Mutating a nanobody against alkB homolog 3

The target is alpha-ketoglutarate-dependent dioxygenase alkB homolog 3, with this sequence: MFEQLLQDIPWGQRTHVRQEVSFEEPRLTSWYGELPYAYSRITMQPNPNWHPLLSMLKERIEECTGHTFNSLLCNLYRSEKDSVDWHSDDEPSLGKNPVIASLSLGATRTFEMRRKPSPEENGDYTYVERLKIPLDHGTLLVMEGATQEDWQHRVPKEYHSRDERINLTFRIIYPEPDGVWK

The starting nanobody, numbered sequentially along its chain, is: QVQLVESGGGLVQAGGSLRLSCAASGATSSLNAVTWFRQAPGKEREFVAAVRWGSGIATYLPSVKGRFTISRDNAKNTVYLQMSSLKPEDTAVYYCGGADFGLIPLYGGASYWGQGTQVTVSS

This is the structural model for those sequences.
Amino acid sequence: MFEQLLQDIPWGQRTHVRQEVSFEEPRLTSWYGELPYAYSRITMQPNPNWHPLLSMLKERIEECTGHTFNSLLCNLYRSEKDSVDWHSDDEPSLGKNPVIASLSLGATRTFEMRRKPSPEENGDYTYVERLKIPLDHGTLLVMEGATQEDWQHRVPKEYHSRDERINLTFRIIYPEPDGVWK
Amino acid sequence: QVQLVESGGGLVQAGGSLRLSCAASGATSSLNAVTWFRQAPGKEREFVAAVRWGSGIATYLPSVKGRFTISRDNAKNTVYLQMSSLKPEDTAVYYCGGADFGLIPLYGGASYWGQGTQVTVSS
């Protein structure tokens, strides 16, 4: 399964421009879904041609969660030097309180979460609650409820050598940012 | 720290029934899901059934759906696998795996593992 997906997924690397400086994302990605998806100012075009293994995994994950997903962002962390920085999955097309199912395959990577500061803490992250969760091969992480409203998450670079990790993140994407959610 | 202990395995004739138990002890308040896996000789460990701690949502390997039922008794911190209409191909060592924090062990990836209980289905 892992080796087949590593070979067959059409991995690409996104480039961002910020303040006229270009930089590459420190990971590879591929997108599946009927709808286009805007992500970090990049629009991913529809790709309805699901790999058979990804379709099978989608069905299993839908049984586990009781939800029907319409999109998949595949992430490849090639080594310990690949990462994703602090963020929440809060794009308008995800709606309020999105359910996100994230399957990890391959090398273990640490998934970090931090609570967003309360208004009284005035943007200060010094004392907020933090979690470090090892995401081992074959584990499914389900994030739901107010998680994206109240928390940020990341996959930091690591000091020790790491083999490849594939992350399969399933989401529900709405064509309208409003009205169709839920 | 959570410890998981399986019990209830044994020898049974085809068409028979068994109930497996996975008793959890220690710091169990953070458990999110428990999954039953099985491993037959010369085969890889495979997913059998999982139950979500809070919602009670269960999912099953297609070949056992309708024959096996996974359930949880919160008061006893125990997960059960009720197996009915057993077949010789269900013969395996059965393991429970547990996870915290919104995690579900789907293809492995359990934070806690039991030592296993043998199920043997004779024809």

All structures and outcomes here are computed predictions, and none comes from an experiment.

Step 1. With F101A and L103V, the predicted affinity of the binder for the target falls below that of the starting design, our first reference. Both positions are in CDR3 and face hydrophobic side chains on the target's strands. The binder's Phe101 packs on Ile133, and its Leu103 on Ile133 and Leu141. Alanine only grazes those residues, and valine settles against Thr139 instead. The binder's Gly109 also loses its backbone hydrogen bond with the target's His137. The shorter side chains probably leave the hydrophobic patch poorly covered. The reference stays.

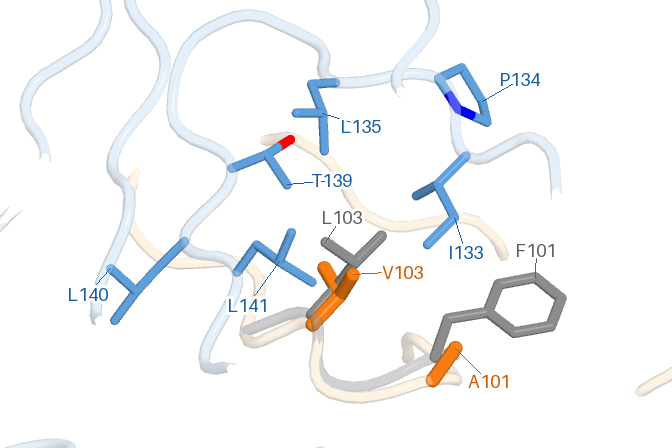
F101A and L103V near the target's Ile133, Thr139 and Leu141, with old side chains gray, new ones orange and target residues blue. Throughout, dashed lines are the polar contacts of just the one model drawn; some don't hold up in repeat predictions, and the text doesn't count them.

Step 2. Given T59E and Y107N, the binder is predicted to bind less readily, and it takes a different pose. In the reference, Thr59 of CDR2 hydrogen bonds to the target's Glu63 and packs on Glu63 and Cys64, in a helix. Glutamate lies against Thr65 instead, perhaps repelled by the like charge of Glu63. Tyr107 of CDR3 packs on the target's Met1, Leu57 and Leu103 and makes a backbone hydrogen bond with Gly138. Asparagine bonds to the backbone of Gly138 and Leu140 and touches Leu140, but these mostly polar contacts seem a poor trade for the ring's packing. Neither mutation is kept.

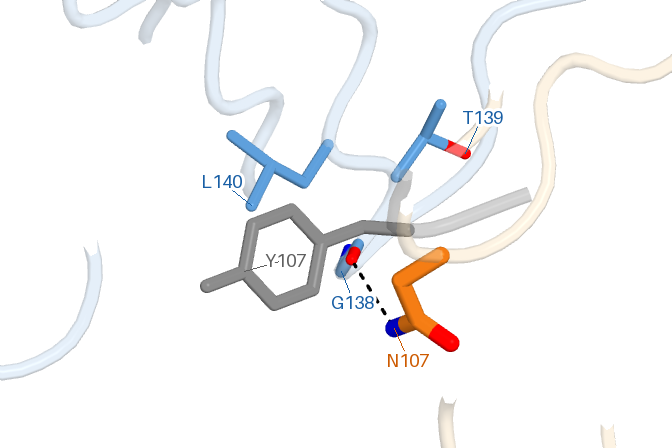
Y107N beside the target's Gly138, Thr139 and Leu140, with the old binder laid onto the new pose.

Step 3. In the G102R, G109A variant, predicted recognition of the target is far poorer. Arg102 in CDR3 keeps the glycine's backbone hydrogen bond with the target's Val142 and adds a bond to Thr147. Further along the loop, Ala109 rests on the target's Asp136 and gives up the bond with His137. The binder's Leu103 and Tyr107 gain packing on Thr139 and Gly138, respectively. Position 109 may need glycine's backbone freedom, but the contacts don't account for so large a drop. The reference is unchanged.

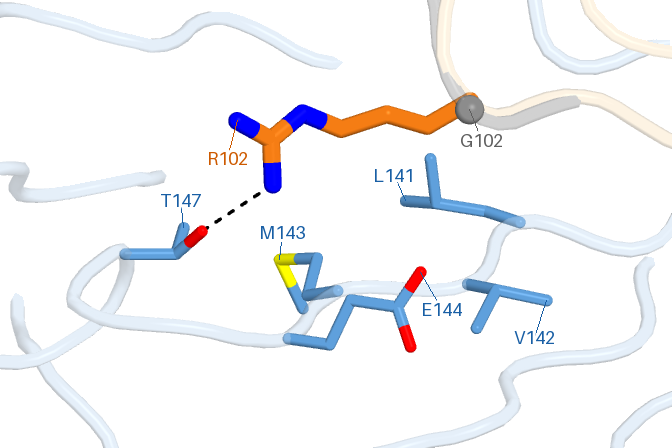
G102R with the target's Val142, Met143, Glu144 and Thr147.

Step 4. With F101T and L106F, predicted affinity falls. The binder's Leu106, in CDR3, packs on the target's Arg60 and Leu140 and pairs its backbone with Gly138. Phenylalanine retains all of that and also reaches the target's Ile61, Cys64 and Leu103. However, the binder's Tyr107 next door leaves the target's Leu103 while gaining packing on Gly138, and Thr101 only brushes Ile133. The loss of the ring at 101 may outweigh the added packing, or Phe106 may crowd its neighbor. Both mutations are dropped.

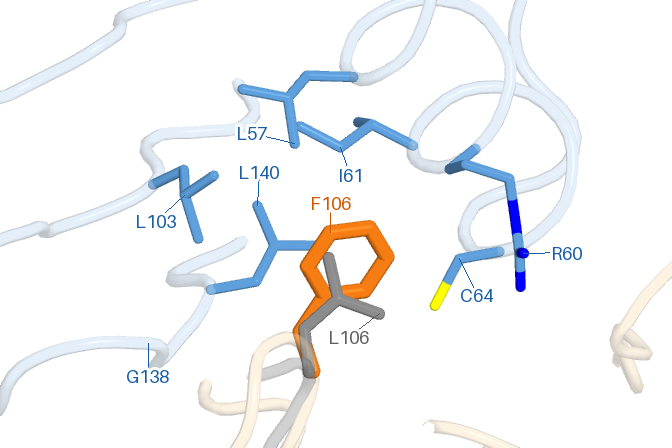
L106F among the target's Arg60, Ile61, Cys64, Leu103 and Leu140.

Step 5. Carrying A58V and G102K, the binder is expected to bind more readily. Ala58 in CDR2 hardly touches the target's Glu63, and valine has no consistent target contact. Lys102 keeps the backbone bond with the target's Val142 and also packs against that residue, as lysine's long aliphatic stem allows. Beside it, the binder's Phe101 now covers Met113, Leu131 and Leu141 as well as Ile133, although the binder's Leu103 lets go of Ile133. A better seated Phe101 is a plausible source of the gain, but neither mutation is tested alone. This variant becomes the reference.

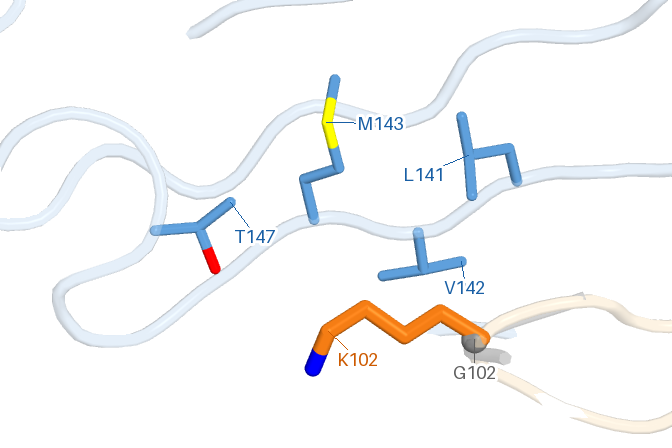
G102K alongside the target's Leu141, Val142, Met143 and Thr147.

Step 6. In the I57G, Y107I variant, modelled recognition is much poorer. The binder's Ile57, in CDR2, packs on the target's Cys64, which glycine scarcely reaches. Ile107 holds on to Met1 and the backbone bond with Gly138 but loses the target's Leu57 and Leu103. New packing of the binder's Leu103 on Ile133, and its Ile104 on Cys64, does not make up the difference. Together with step 2, this suggests that position 107 needs the reach of a ring, and hydrophobicity alone is not enough. The reference stays.

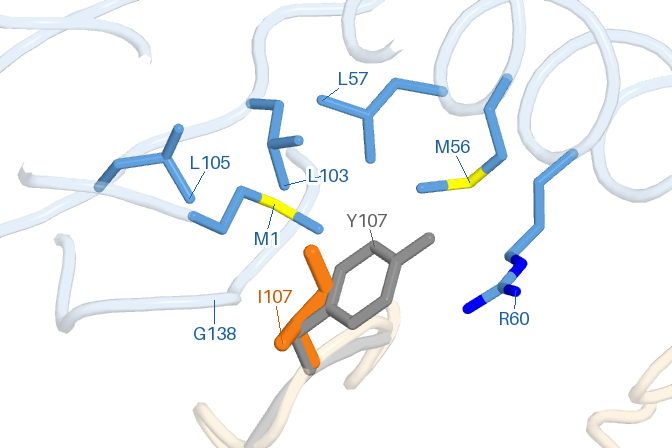
Y107I facing the target's Met1, Leu57, Leu103 and Gly138.

Step 7. With L103I and I104L, predicted affinity falls steeply. In the reference, the binder's Leu103 packs on the target's Leu141, while Ile104 packs on Leu140 and hydrogen bonds to it, backbone to backbone. The variant has no reliable pose, so there are no new contacts to compare. Swapping these isomers only moves a branch point, which suggests that shape matters where CDR3 lies along the target's strand. Isoleucine at 103 branches near the backbone, as valine does in step 1. Neither mutation is retained.

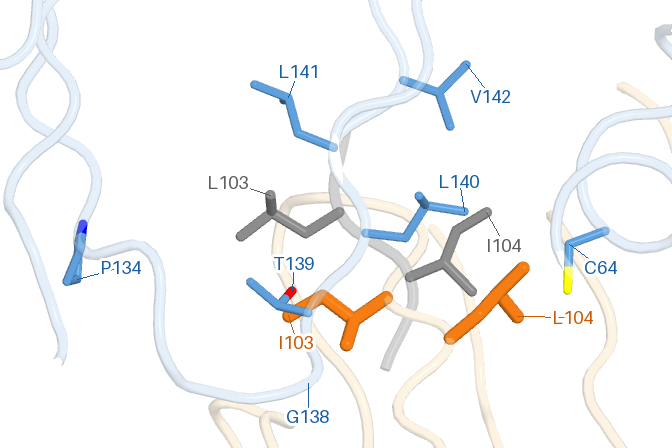
L103I and I104L near the target's Leu140, Leu141 and Val142, with the variant laid onto the earlier design's pose.

Step 8. Given I57V and F101T, the binder is predicted to bind far less readily. Its Ile57 had the target's Cys64 to lean on, and its Phe101 had Met113, Leu131, Ile133 and Leu141. Neither replacement stays in contact with the target. Threonine is small and partly polar, so it probably cannot stand in for a ring on this nonpolar surface, in line with step 4. We keep the reference.

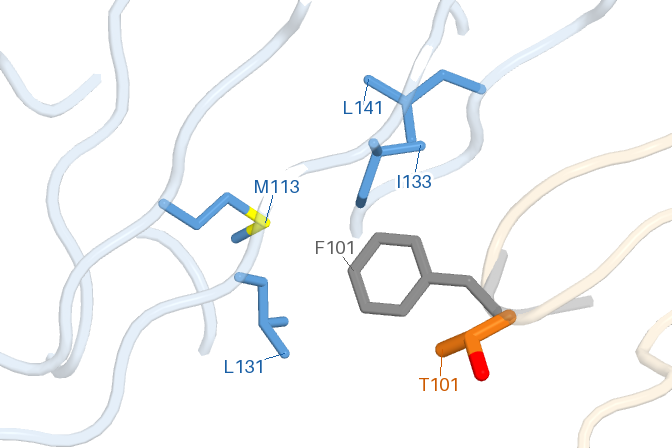
F101T opposite the target's Met113, Leu131, Ile133 and Leu141.

Step 9. In the L106N, G108N variant, predicted recognition is far poorer. The reference's Leu106 lies on the target's Arg60 and pairs its backbone with Gly138, while Gly108 passes lightly over His137, Gly138 and Thr139. No dependable pose emerges for the variant. Asparagine at 106 would bring an amide into a largely nonpolar site, and at 108 it may lack room, though both explanations are inferences. The reference holds.

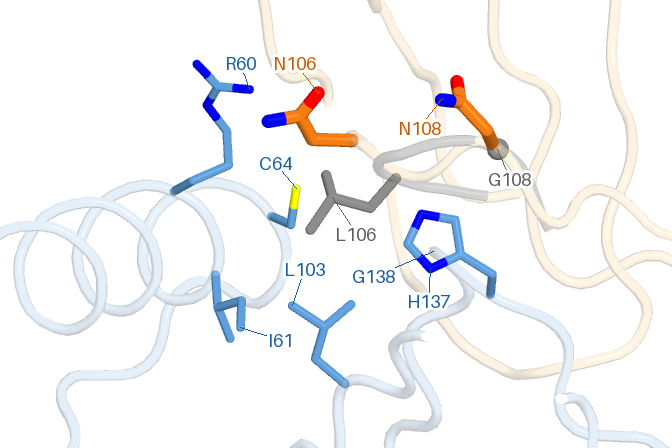
L106N and G108N near the target's Arg60, His137 and Gly138, with the variant placed on the earlier design's pose.

Step 10. With I57V and F101L, computed affinity drops sharply. The variant cannot be placed with confidence, whereas the reference has Ile57 on the target's Cys64 and Phe101 on the patch around Ile133. Leucine is hydrophobic but may lack the broad, flat face needed to span that patch. I57V is also present in step 8, so it could share the blame both times. Nothing is carried forward.

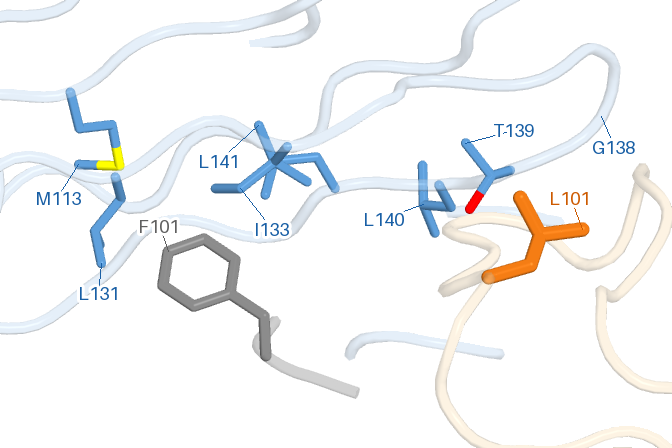
F101L by the target's Met113, Leu131, Ile133 and Leu141, with the variant laid onto the earlier design's pose.

Step 11. Carrying G108L and G109L, the binder is expected to bind much less readily. In the reference, Gly108 skims the target, and the backbone of Gly109 hydrogen bonds with the target's His137 and Thr139. The variant's pose is uncertain. These glycines probably let CDR3 turn close to the surface, where leucines could clash or strain the backbone. The reference is unchanged.

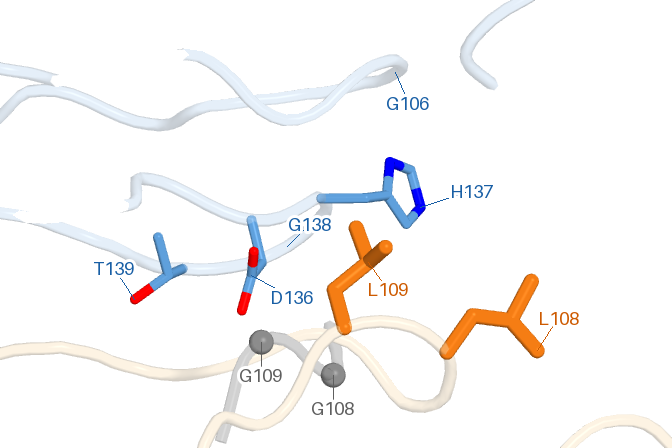
G108L and G109L near the target's Asp136, His137, Gly138 and Thr139, with the variant set onto the earlier design's pose.

Step 12. In the L106E, A110P variant, modelled recognition is far poorer. The binder's Leu106 sits against the target's Arg60, and Ala110 of CDR3 just grazes Asp136. Glutamate might look like a partner for that arginine, but the variant finds no convincing pose. A charge may be unwelcome among the surrounding nonpolar residues, much like the amide in step 9, and proline could restrict the adjoining glycine turn. Both mutations are discarded.

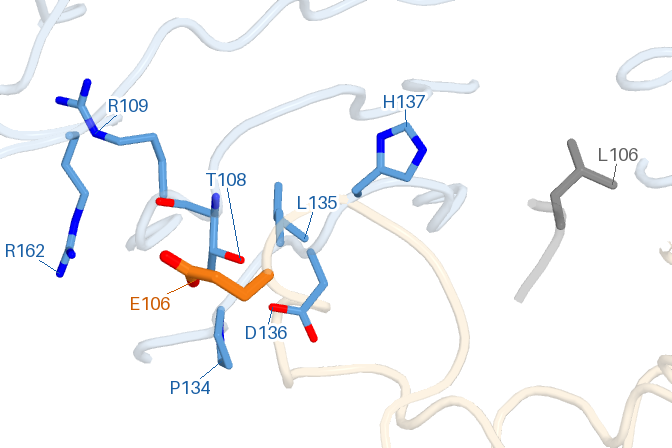
L106E with the target's Leu135, Asp136 and His137, with the variant laid onto the earlier design's pose.

Step 13. With K102V and G108Q, predicted affinity falls a long way. The binder's Lys102 both packs on the target's Val142 and bonds to its backbone, and Gly108 lies close to His137 through Thr139. The variant gives no trustworthy contacts to compare. Valine may fit less well than lysine's flexible chain, but this is also another large drop with a side chain added at 108, as in steps 9 and 11. The reference stays.

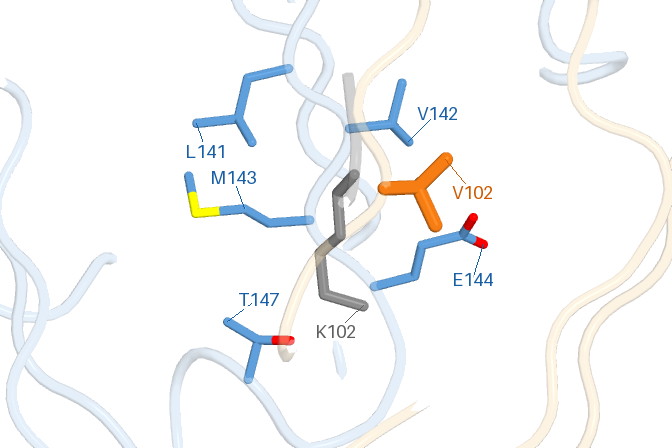
K102V beside the target's Leu141, Val142, Met143 and Thr147.

Step 14. Given I57W and L103M, the binder is predicted to bind more readily. Where its Ile57 simply packs on the target's Cys64, Trp57 hydrogen bonds to the backbone of Glu63 and Cys64 and lies on Gly66. The indole NH suits the free carbonyls typical of a helix end. Nearby, the binder's Thr59 gains a bond to the backbone of Glu63, and the backbone of framework Tyr60 gains one to the target's Arg60. Met103 extends the leucine's contact with Leu141 to include Ile133 and Leu135, probably because it is longer and unbranched. Either mutation, or both, could be responsible. This is the new reference.

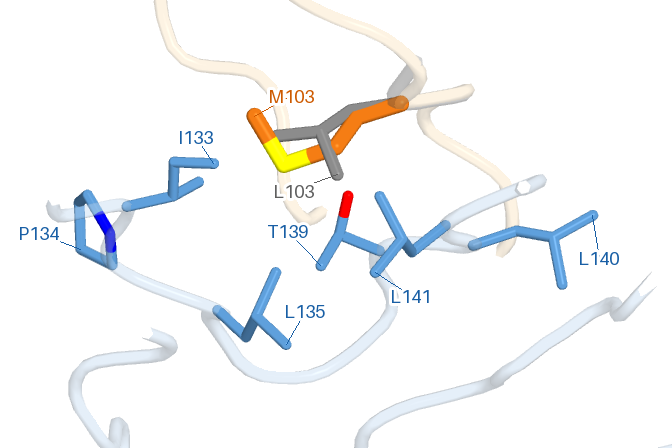
L103M against the target's Ile133, Leu135 and Leu141.

Step 15. In the F101I, K102F variant, predicted recognition is much poorer. The binder's Ile101 only brushes Ile133, leaving the rest of the patch that Phe101 covers. Phe102 keeps the backbone bond with Val142 and packs on the target's Met113, Leu141, Met143 and Thr147, but does not take over Leu131 or Ile133. The binder's Trp57 gains Thr65, while Tyr60 loses its bond to Arg60 and Tyr107 loses Met1. Moving the ring along by one position apparently does not replace it. The reference stands.

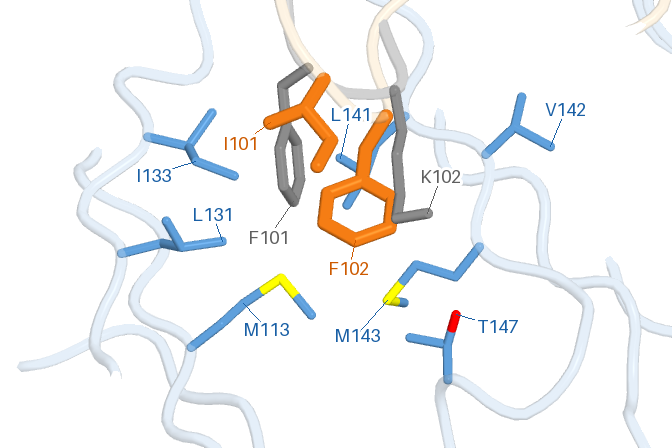
F101I and K102F among the target's Met113, Leu131, Ile133, Leu141 and Met143.

Step 16. With F101I and G109M, computed affinity falls heavily. The reference has Phe101 on the target's hydrophobic patch and Gly109 bonded to the backbone of His137, whereas the variant has no credible pose. Each position has been changed in earlier losing variants, so either a missing ring or a crowded turn could explain it. Neither mutation is kept.

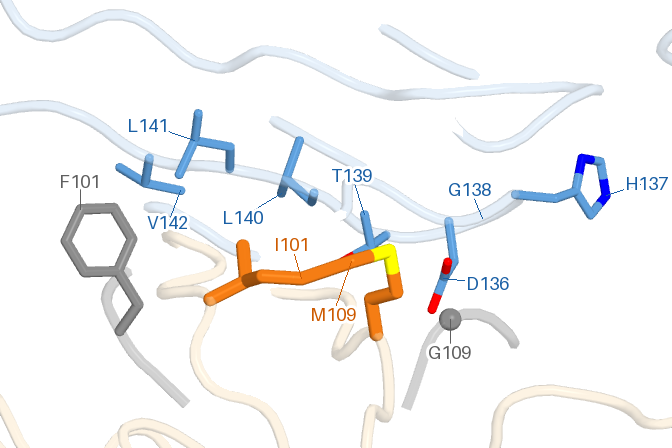
F101I and G109M near the target's His137, Thr139 and Leu141, with the variant laid onto the earlier design's pose.

The best design is the reference from step 14, carrying I57W, A58V, G102K and L103M. It is predicted to bind far better than the start, with a confidently modelled interface. Its sequence is: QVQLVESGGGLVQAGGSLRLSCAASGATSSLNAVTWFRQAPGKEREFVAAVRWGSGWVTYLPSVKGRFTISRDNAKNTVYLQMSSLKPEDTAVYYCGGADFKMIPLYGGASYWGQGTQVTVSS

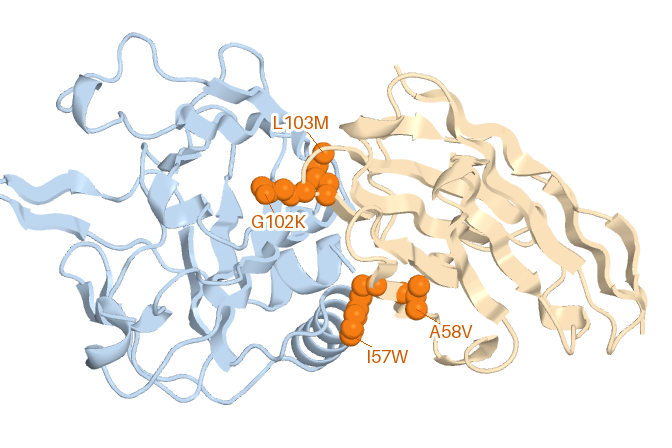
The whole final complex, with the target pale blue, the binder pale orange and the side chains that differ from the start as orange spheres.

For this target, the predictions favor a CDR3 that runs along an exposed strand, with the backbone of binder residues 102, 104, 106, 107 and 109 bonding to the target between His137 and Val142. They favor phenylalanine at 101 over the target's Met113, Leu131, Ile133 and Leu141, with lysine at 102 and a long, flexible hydrophobe such as methionine at 103. Ile104 and Leu106 cover the target's Leu140, and Tyr107 reaches its Met1, Leu57 and Leu103.

On the target's helix, the predictions favor a large hydrogen bond donor such as tryptophan at binder position 57 and threonine at 59, with framework Phe47 and Tyr60 against the target's Arg60. The binder's Arg52, never varied here, forms a salt bridge with the target's Glu144.

The things to avoid appear to be smaller side chains at binder positions 57, 101 and 107, beta branching at 103, polar or charged groups at 106, an acid at 59, and replacing the glycines at 108 and 109. Since every mutation came paired with another, these preferences are inferences, best supported where they recur, as they do for Phe101 and the glycines.